# Reading an antibody interface with nucleoid-associated protein DSY81_02700

The starting design is an antibody Fv set against the bacterial nucleoid-associated protein DSY81_02700. All structures and binding effects here are computed predictions, not measurements.

Target: MSTGDLGGLFQQAQKMQKELKAVQEDLKQRTVLGESGSGLIKVYASGQQEVLKVEIDPEVVDPEDIEMLEDLVLVAVQQALEKAKELSDQETSRVTGGMSFPGMA

Starting design: VH: EVKLQESGGGLVQPGGSMKLSCVASGFDRDYAELSWVRQSPEKGLEWVAEIMRFKKHIATHYAESVKGKFIISRDDSKSRLYLQMNSLRAEDTGIYYCVLIQHGPHANEYWGQGTSVTVSS VL: DIQLTQSPAFMAASPGEKVTITCSVSSSHKISDDHWYQQKSETSPKPWIYGTEILESGVPVRFSGSGSGTSYSLTISSMEAEDAATYYCQQKKKGQYTFGGGTKLEIK

The predicted pose of the binder on its target:
């Protein structure tokens, strides 16, 4: 591999790293929705897996059965975070063409 | 591995009854949503009913068109989802699919192959 | 009641053409998310896009979803023969799960 070939590979890696950073900044502005109980609990998360908002329908609130509310909130949070992760993976993959390089973040 | 297989369809006369079954295995029963969806040429895809379980809690919901006629149930010891259909009419004709939404590392949704129901005199 | 109207009901596209299918929510209603299913002849519907814009596993990246509130779309950036199918949009709200009427997409 010649010196010019190494310089070209380095420039390509720098361009990809810049594009991946731009994806991460865009993901901060994206919102995904996790739900449980057919929409009785809604959780909003950013594309960077930050929980932003929880909405609870009063119909699911039963003071004598808080465990049910806790279970439904947990499911909705898990779904929101999974969607955020999948969105991030999808957008990252569009930049890398499906390849993953060690040490890239 | 999630596996879904419907059965129990066939020909039935108007006003009759029929019970559909779906063998549903390979999923976490405590965080699964199971439902029935039907398809016909006239109405396309139409959600029918769902049953969901969060540990000891069971909740069911029905499409307005089938409330009071259909009963969804599940027997987790037999890995089965059921749909009891009563007072059947021609508009209930279609292919009935068993559908699972399993929460986990991915939001996975699975559909069976369907069982055909024909309501005709 | 929430109703979903898909447009067009039927469409044909040449290889390489951009395809857009729309899903409109009935007046005075909004939905939180739009989901898409692909169905080919003699098979059950397959989950294709969920949460408005997240591709299911194995879905080619030429597909994308977008929209909010009352208007949603599925886009194929460059049509391929294997994309010929019927596409359904769907919303999930308690006791009111609804599908669109479908869009049959054919290859020219």
């Amino acid at each position: 591999m010649s010196t010019g070939d190494l310089g070209g590979l380095f420039q390509q890696a720098q361009k990809m790293q810049k594009e991946l950073k731009a994806v991460q900044e865009d993901l901060k502005q994206r919102t995904v929705l996790g739900e449980s109980g057919s929409g009785l609990i809604k959780v909003y998360a950013s594309g960077q897996q930050e929980v932003l908002k929880v909405e609870i329908d009063p119909e699911v609130v039963d003071p004598e059965d808080i465990e049910m509310l806790e279970d439904l909130v947990l499911v909705a949070v898990q779904q929101a975070l999974e969607k955020a992760k999948e969105l991030s993976d999808q957008e990252t993959s569009r930049v890398t063409g499906g390849m993953s390089f060690p040490g890239m973040a | 591995e999630v596996k879904l297989q419907e059965s129990g369809g066939g020909l039935v006369q108007p006003g009759g009854s029929m019970k559909l079954s779906c063998v549903a295995s390979g999923f976490d029963r405590d965080y699964a949503e199971l439902s029935w969806v039907r398809q016909s040429p006239e109405k396309g895809l139409e959600w029918v009913a769902e049953i969901m379980r969060f540990k000891k809690h069971i909740a069911t919901h029905y499409a307005e068109s089938v409330k009071g006629k259909f009963i969804i149930s599940r027997d987790d010891s037999k890995s089965r989802l059921y749909l009891q259909m009563n007072s059947l009419r021609a508009e209930d004709t279609g292919i009935y699919y068993c559908v699972l939404i399993q929460h986990g590392p991915h939001a996975n949704e699975y559909w069976g192959q369907g069982t055909s129901v024909t309501v005709s005199s | 009641d929430i109703q979903l109207t898909q447009s067009p009901a039927f469409m044909a596209a040449s290889p390489g053409e951009k395809v857009t299918i729309t899903c409109s929510v009935s007046s005075s209603h909004k939905i939180s998310d739009d989901h898409w299913y692909q169905q080919k002849s003699e098979t059950s519907p397959k989950p294709w896009i969920y949460g408005t814009e997240i591709l299911e596993s194995g879905v080619p990246v030429r597909f994308s979803g977008s929209g909010s509130g009352t208007s949603y779309s599925l886009t194929i950036s460059s049509m391929e023969a294997e994309d010929a199918a019927t596409y359904y949009c769907q919303q999930k709200k308690k006791g009111q799960y609804t599908f669109g009427g479908g869009t049959k997409l054919e290859i020219k």

H: and L: mark the binder's heavy and light chains, numbered sequentially along each chain. Residues without a prefix belong to the target.

CDR-H2 lies against the helical residues M68, D71 and L72 and reaches the loop at G37 and S38. CDR-L3 meets that loop from beside L40 and E59. CDR-L2 and the neighboring framework follow a helix from K83 to R94, which CDR-H3 touches at E86. Each variant is made from the working design, the best so far, and compared with it.

## The charged edges

L:S32 hydrogen-bonds to K42, while L:K94 rests on S38 and L40 and forms a salt bridge with E59. Do L:S32K and L:K94Y improve affinity?

Result: No, predicted affinity drops. L:K32 pairs with E55, and L:Y94 keeps the packing but cannot bridge to E59. The pose shifts, breaking light-chain links to R30, K83 and E86, which may outweigh new contacts between H:E33 and S38.

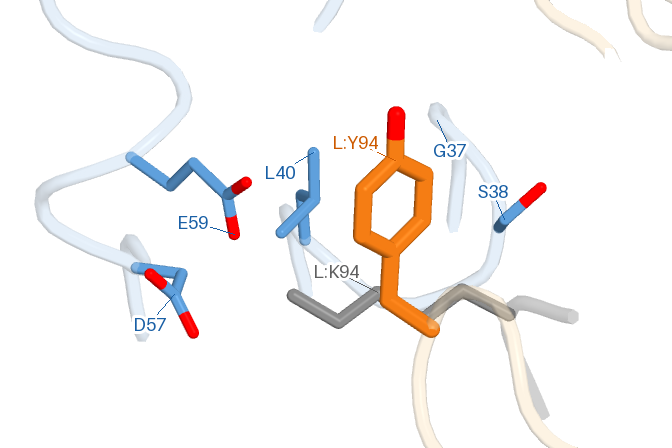
L:K94Y near S38, L40 and E59, with the old side chain gray, the new one orange and target residues blue, as in all the close-ups. Only one of the repeated predictions is pictured each time, with dashes for its possible hydrogen bonds; a bond that most other predictions lack is treated as absent in the text.

H:K55 forms a salt bridge with D71, and H:P105 grazes E82 and E86. Would H:K55E with H:P105R make a better binder?

Result: Probably not; it looks far worse, and no reliable pose emerges. Placing a carboxylate beside D71 plausibly turns attraction into repulsion, though losing the proline could also disturb CDR-H3.

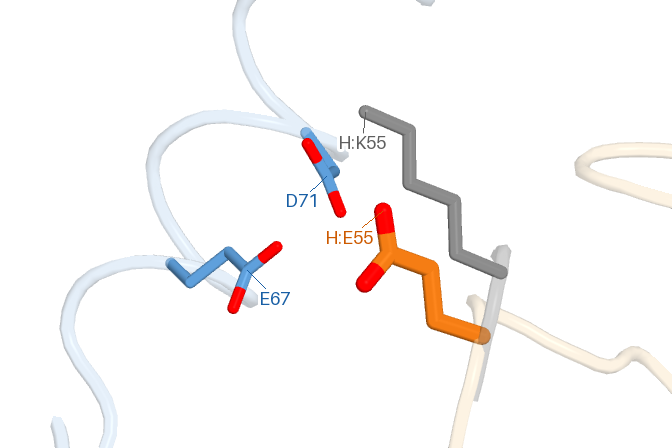
H:K55E near E67 and D71, with the two designs superimposed.

## Along the helices

H:Y31 leans on V75, H:P105 skims E82 and E86, and L:L55 holds Q90 through packing and a backbone hydrogen bond. How does a variant with H:Y31E, H:P105H and L:L55H compare?

Result: It probably underperforms the working design by a wide margin. Its placement is uncertain, so contacts cannot explain the loss, although glutamate seems a poor partner for nonpolar V75.

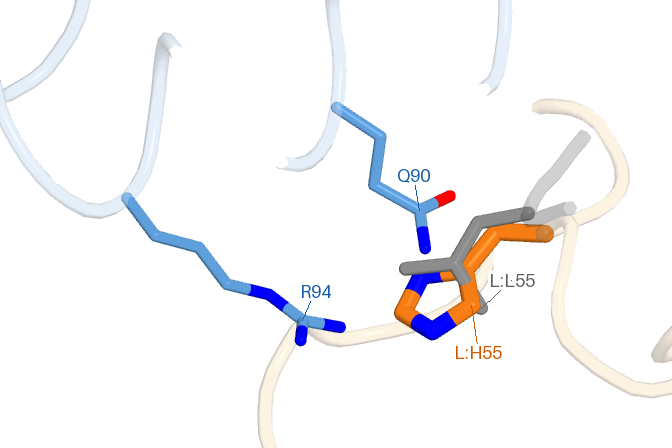
L:L55H beside Q90 and R94.

H:F54 sits against L72, while H:H57 touches M68 and hydrogen-bonds to D65. Is there any binding benefit from H:F54Y and H:H57F?

Result: No predicted benefit, and no harm. H:Y54 keeps L72, reaches S36 and G37, and hydrogen-bonds to the G37 backbone. H:F57 gives up D65 but adds L40. Gains and losses may cancel, and the working design stays as it is.

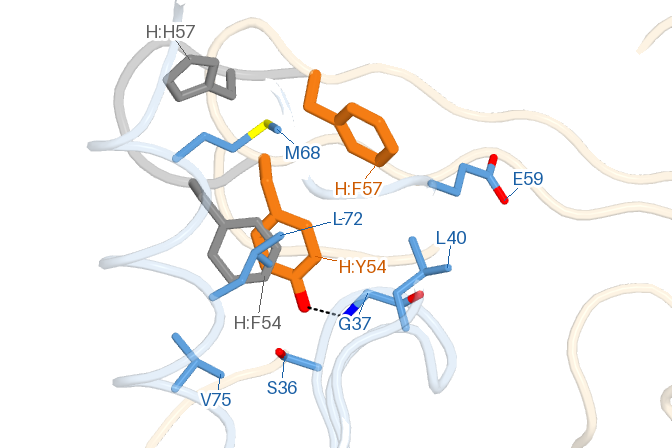
H:F54Y and H:H57F among G37, L40, M68 and L72.

H:F54 covers L72, H:G104 has no steady partner, and framework residue L:Y50 lies against K83 and hydrogen-bonds to E86. Does combining H:F54S, H:G104H and L:Y50Q give tighter binding?

Result: No, it is predicted to bind less tightly, with no dependable pose. Removing both aromatic rings may cost too much packing, but the glycine substitution could also strain its loop.

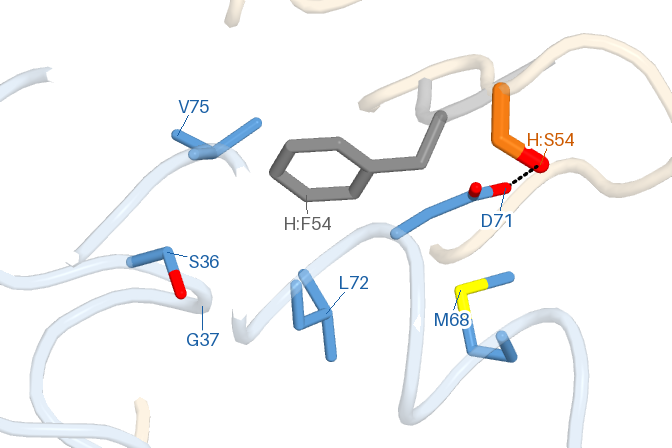
H:F54S near M68, D71, L72 and V75.

## The rim and its polar neighbors

H:K56 makes no lasting contact, L:S32 hydrogen-bonds to K42, and L:G51 just brushes K83. Do H:K56H, L:S32N and L:G51Y raise affinity?

Result: No, predicted affinity falls sharply. The variant cannot be placed with confidence. Crowding from a tyrosine where glycine sat close to K83 is one possible cause.

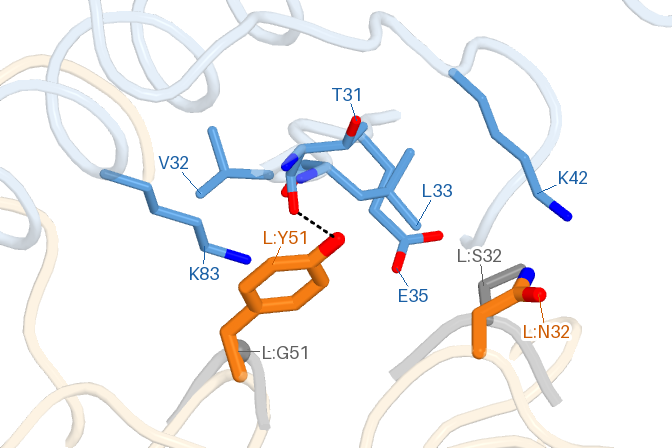
L:G51Y and L:S32N near L33, K42 and K83.

H:P105 is at the fringe of E82 and E86, and L:Y50 engages K83 and E86. Would H:P105I and L:Y50R improve the binder?

Result: Probably not; it looks unchanged. H:I105 settles against Q78. L:R50 forms a salt bridge with E86 but brings positive charge close to K83, so attraction and repulsion may offset each other.

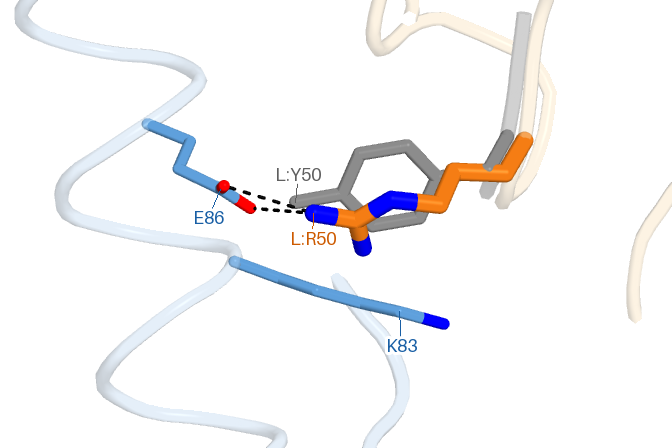
L:Y50R beside K83 and E86.

H:K55 pairs with D71. L:E53 pairs with R30 and makes a backbone hydrogen bond to Q90, while L:K92 grazes E35. How do H:K55R, L:E53A and L:K92R fare together?

Result: The variant probably outperforms the working design, and all three substitutions carry forward. H:R55 forms salt bridges with D65, E67 and D71 and lies along E67 and M68. Arginine's broad charged group may suit this acidic cluster, though it is not tested alone. L:A53 loses R30 but keeps the backbone bond, and L:R92 remains marginal. H:Y31 also gains L72, and H:F54 gains M68.

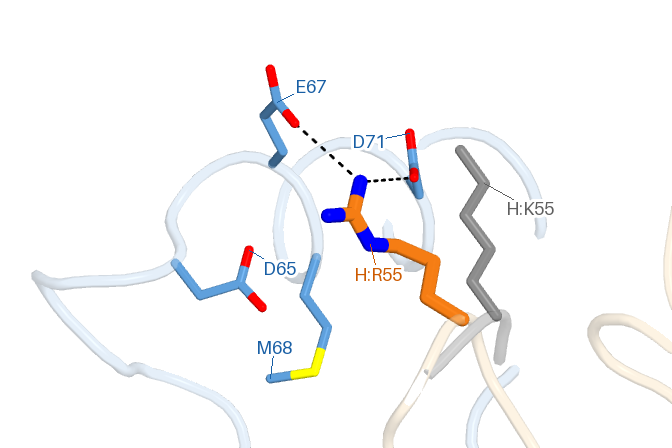
H:K55R near D65, E67, M68 and D71, with the two designs superimposed.

## The patch around L40 and M68

H:H57 now rests on M68, H:H103 hydrogen-bonds to Q79, and L:I31 has no regular contact. Does binding benefit from H:H57F, H:H103L and L:I31L?

Result: Yes, there is a predicted benefit, and all three join the working design. H:F57 spans L40, V60 and M68, a nonpolar patch suited to its ring. L:L31 meets Y44 through packing and a backbone hydrogen bond. H:L103 lets go of Q79, but the H:G104 backbone takes it up. Since H:H57F was part of a neutral variant earlier, its value may depend on the accompanying changes.

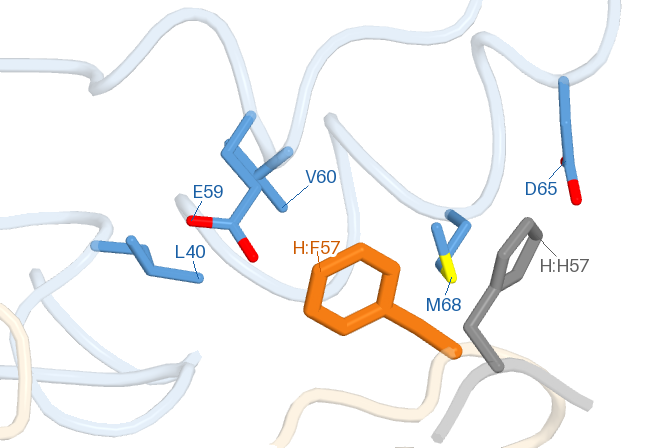
H:H57F among L40, V60, D65 and M68.

H:F57 covers that patch, L:S32 now only skims L33, and L:L55 holds Q90. Does a variant with H:F57T, L:S32N and L:L55F bind more tightly?

Result: No, far less tightly in the prediction. H:T57 keeps M68 and hydrogen-bonds to D65 but abandons L40 and V60, and CDR-H3 loses contacts with Q78 and Q79. L:N32 hardly engages, while L:F55 keeps Q90 and adds R94. Uncovering the nonpolar patch is a plausible cause, though not an isolated one.

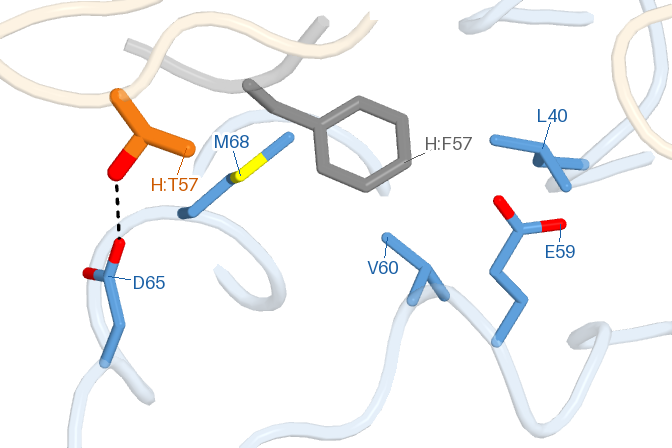
H:F57T near L40, V60, D65 and M68.

## The helix at K83 and the flanking loops

H:F54 lies on D71, L72 and V75, and L:I54 on K83, E86 and L87. L:K94 touches L40 and pairs with D57. Do H:F54H, L:I54R and L:K94R improve affinity?

Result: No, predicted affinity drops steeply, and no trustworthy pose remains. Two hydrophobic contacts become polar at once, and L:R54 may be repelled by K83.

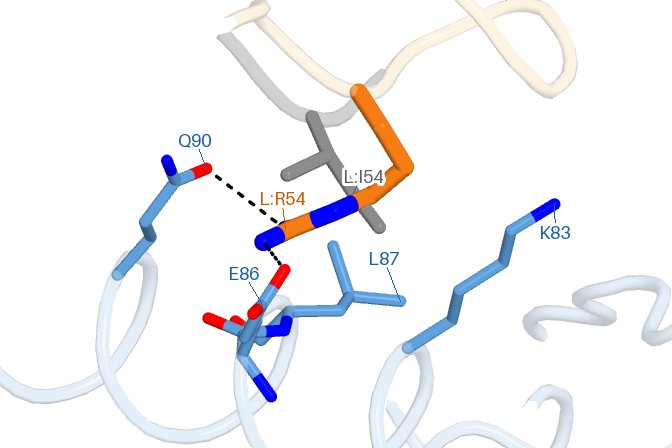
L:I54R beside K83, E86, L87 and Q90.

L:S32 makes only glancing contact with L33, and L:I54 rests on K83, E86 and L87. Would L:S32E and L:I54L make the binder better?

Result: Probably, yes, and both are kept. L:E32 forms a salt bridge with K42, while L:L54 preserves the same helical contacts. Charge pairing or a better leucine fit could be responsible, despite the loss of hydrogen bonds from H:E50 and L:G95 to S38.

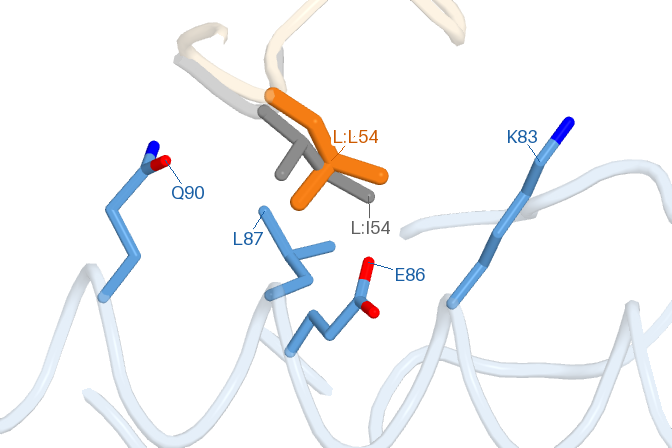
L:I54L against K83, E86, L87 and Q90.

L:Y50 engages K83 and E86, L:L54 covers those and L87, and L:Y97 brushes S38. How does the combination of L:Y50N, L:L54V and L:Y97E compare?

Result: It probably matches the working design and is not adopted. L:N50 hydrogen-bonds to K83, L:V54 retains only E86, and L:E97 finds no steady partner. L:V61 gains packing on R94, while H:F57 loses V60. The thinner contacts do not readily explain the level outcome.

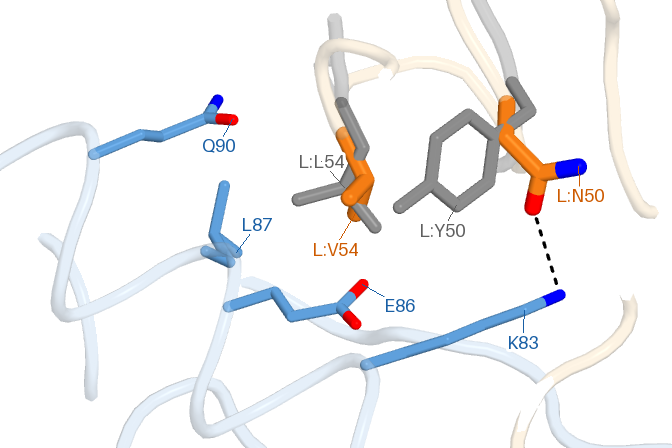
L:L54V and L:Y50N near K83, E86 and L87.

H:M52 sits against G37, whereas H:I101 and L:G95 have no stable target contacts. Is anything gained from H:M52F, H:I101K and L:G95K?

Result: Yes, a predicted gain, so all three carry forward. H:F52 stays on G37, where the absent side chain may leave room for a flat ring. H:K101 makes no steady contact. L:K95 lies across L40 and forms salt bridges with D57 and E59, as L:K94 loses its bridge to D57. Lysine plausibly suits this spot, with its hydrocarbon stem on leucine and its charged tip among acids.

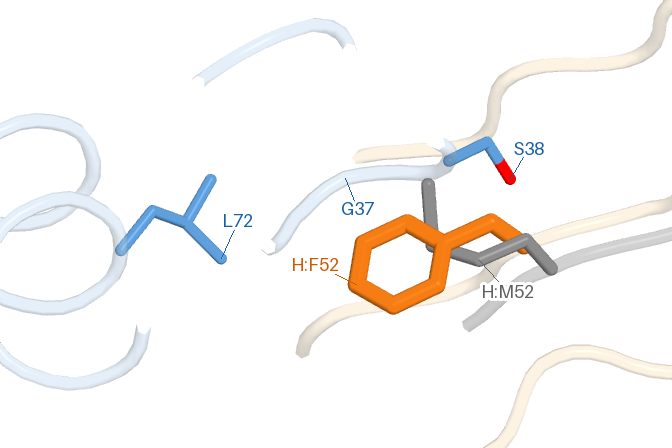
H:M52F near G37, S38 and L72.

H:Y31 now lacks a steady partner, as does L:K30, while H:H106 rests on E82 and hydrogen-bonds to E86. Do H:Y31M, H:H106K and L:K30P tighten binding?

Result: No, the variant is predicted to bind about as tightly and is set aside. H:M31 reaches V75, H:K106 forms salt bridges with E82 and E86, and L:P30 stays out of contact. Exposed salt bridges may barely repay the cost of shedding water.

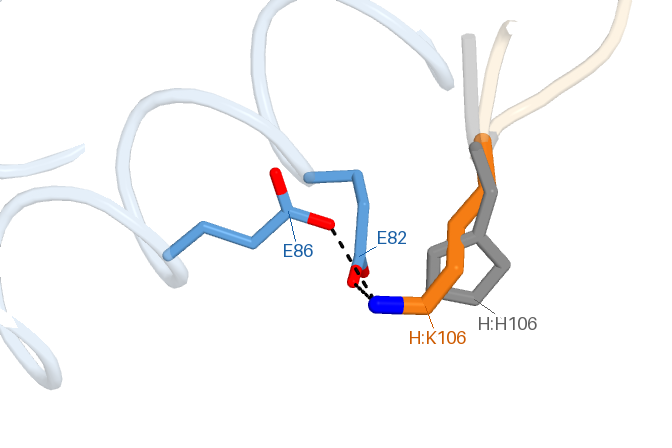
H:H106K beside E82 and E86.

## What the target wants

The best design is the one completed by H:M52F, H:I101K and L:G95K. It is predicted to bind far better than the start, with a confidently modelled interface.

Final design: VH: EVKLQESGGGLVQPGGSMKLSCVASGFDRDYAELSWVRQSPEKGLEWVAEIFRFRKFIATHYAESVKGKFIISRDDSKSRLYLQMNSLRAEDTGIYYCVLKQLGPHANEYWGQGTSVTVSS VL: DIQLTQSPAFMAASPGEKVTITCSVSSSHKLEDDHWYQQKSETSPKPWIYGTALLESGVPVRFSGSGSGTSYSLTISSMEAEDAATYYCQQRKKKQYTFGGGTKLEIK

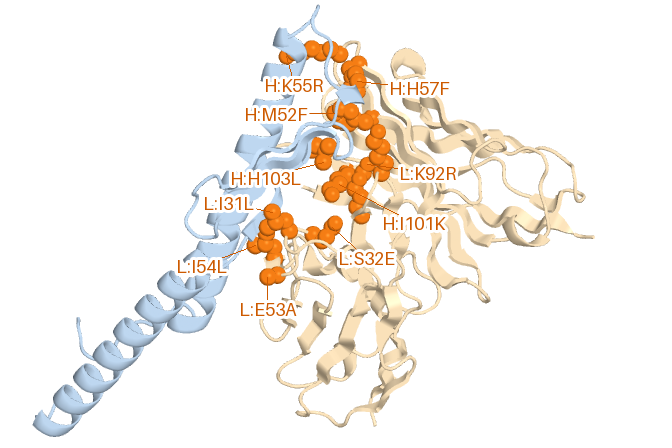
The final complex, with the target pale blue, the binder pale orange and side chains that differ from the start as orange spheres.

Because substitutions come in groups, individual preferences are inferences. The predictions favor an aromatic CDR-H2, with H:F52 on G37, H:F54 on M68 and L72, and H:F57 across L40, V60 and M68. They favor positive charge beside it, with H:R55 at D71 and L:K95 at D57 and E59.

On the light-chain side, they favor leucine at L:31 against T31 and Y44, L:D33 paired with K83, and an aliphatic residue at L:54. Backbone bonds from L:A53 and L:L55 to Q90, and from L:V61 and L:F63 to R94, hold the helix. L:Y50 and H:H106 meet E86, although variants replacing them can come out level. L:E32 is less certain, since its bridge to K42 is absent from the final model.

The predictions argue against an acid facing D71, small or polar replacements for the rings at H:54 and H:57, and probably bulk at L:51 or arginine at L:54. They also caution against judging a design by added contacts alone, since new salt bridges and hydrogen bonds appear in level and losing variants too.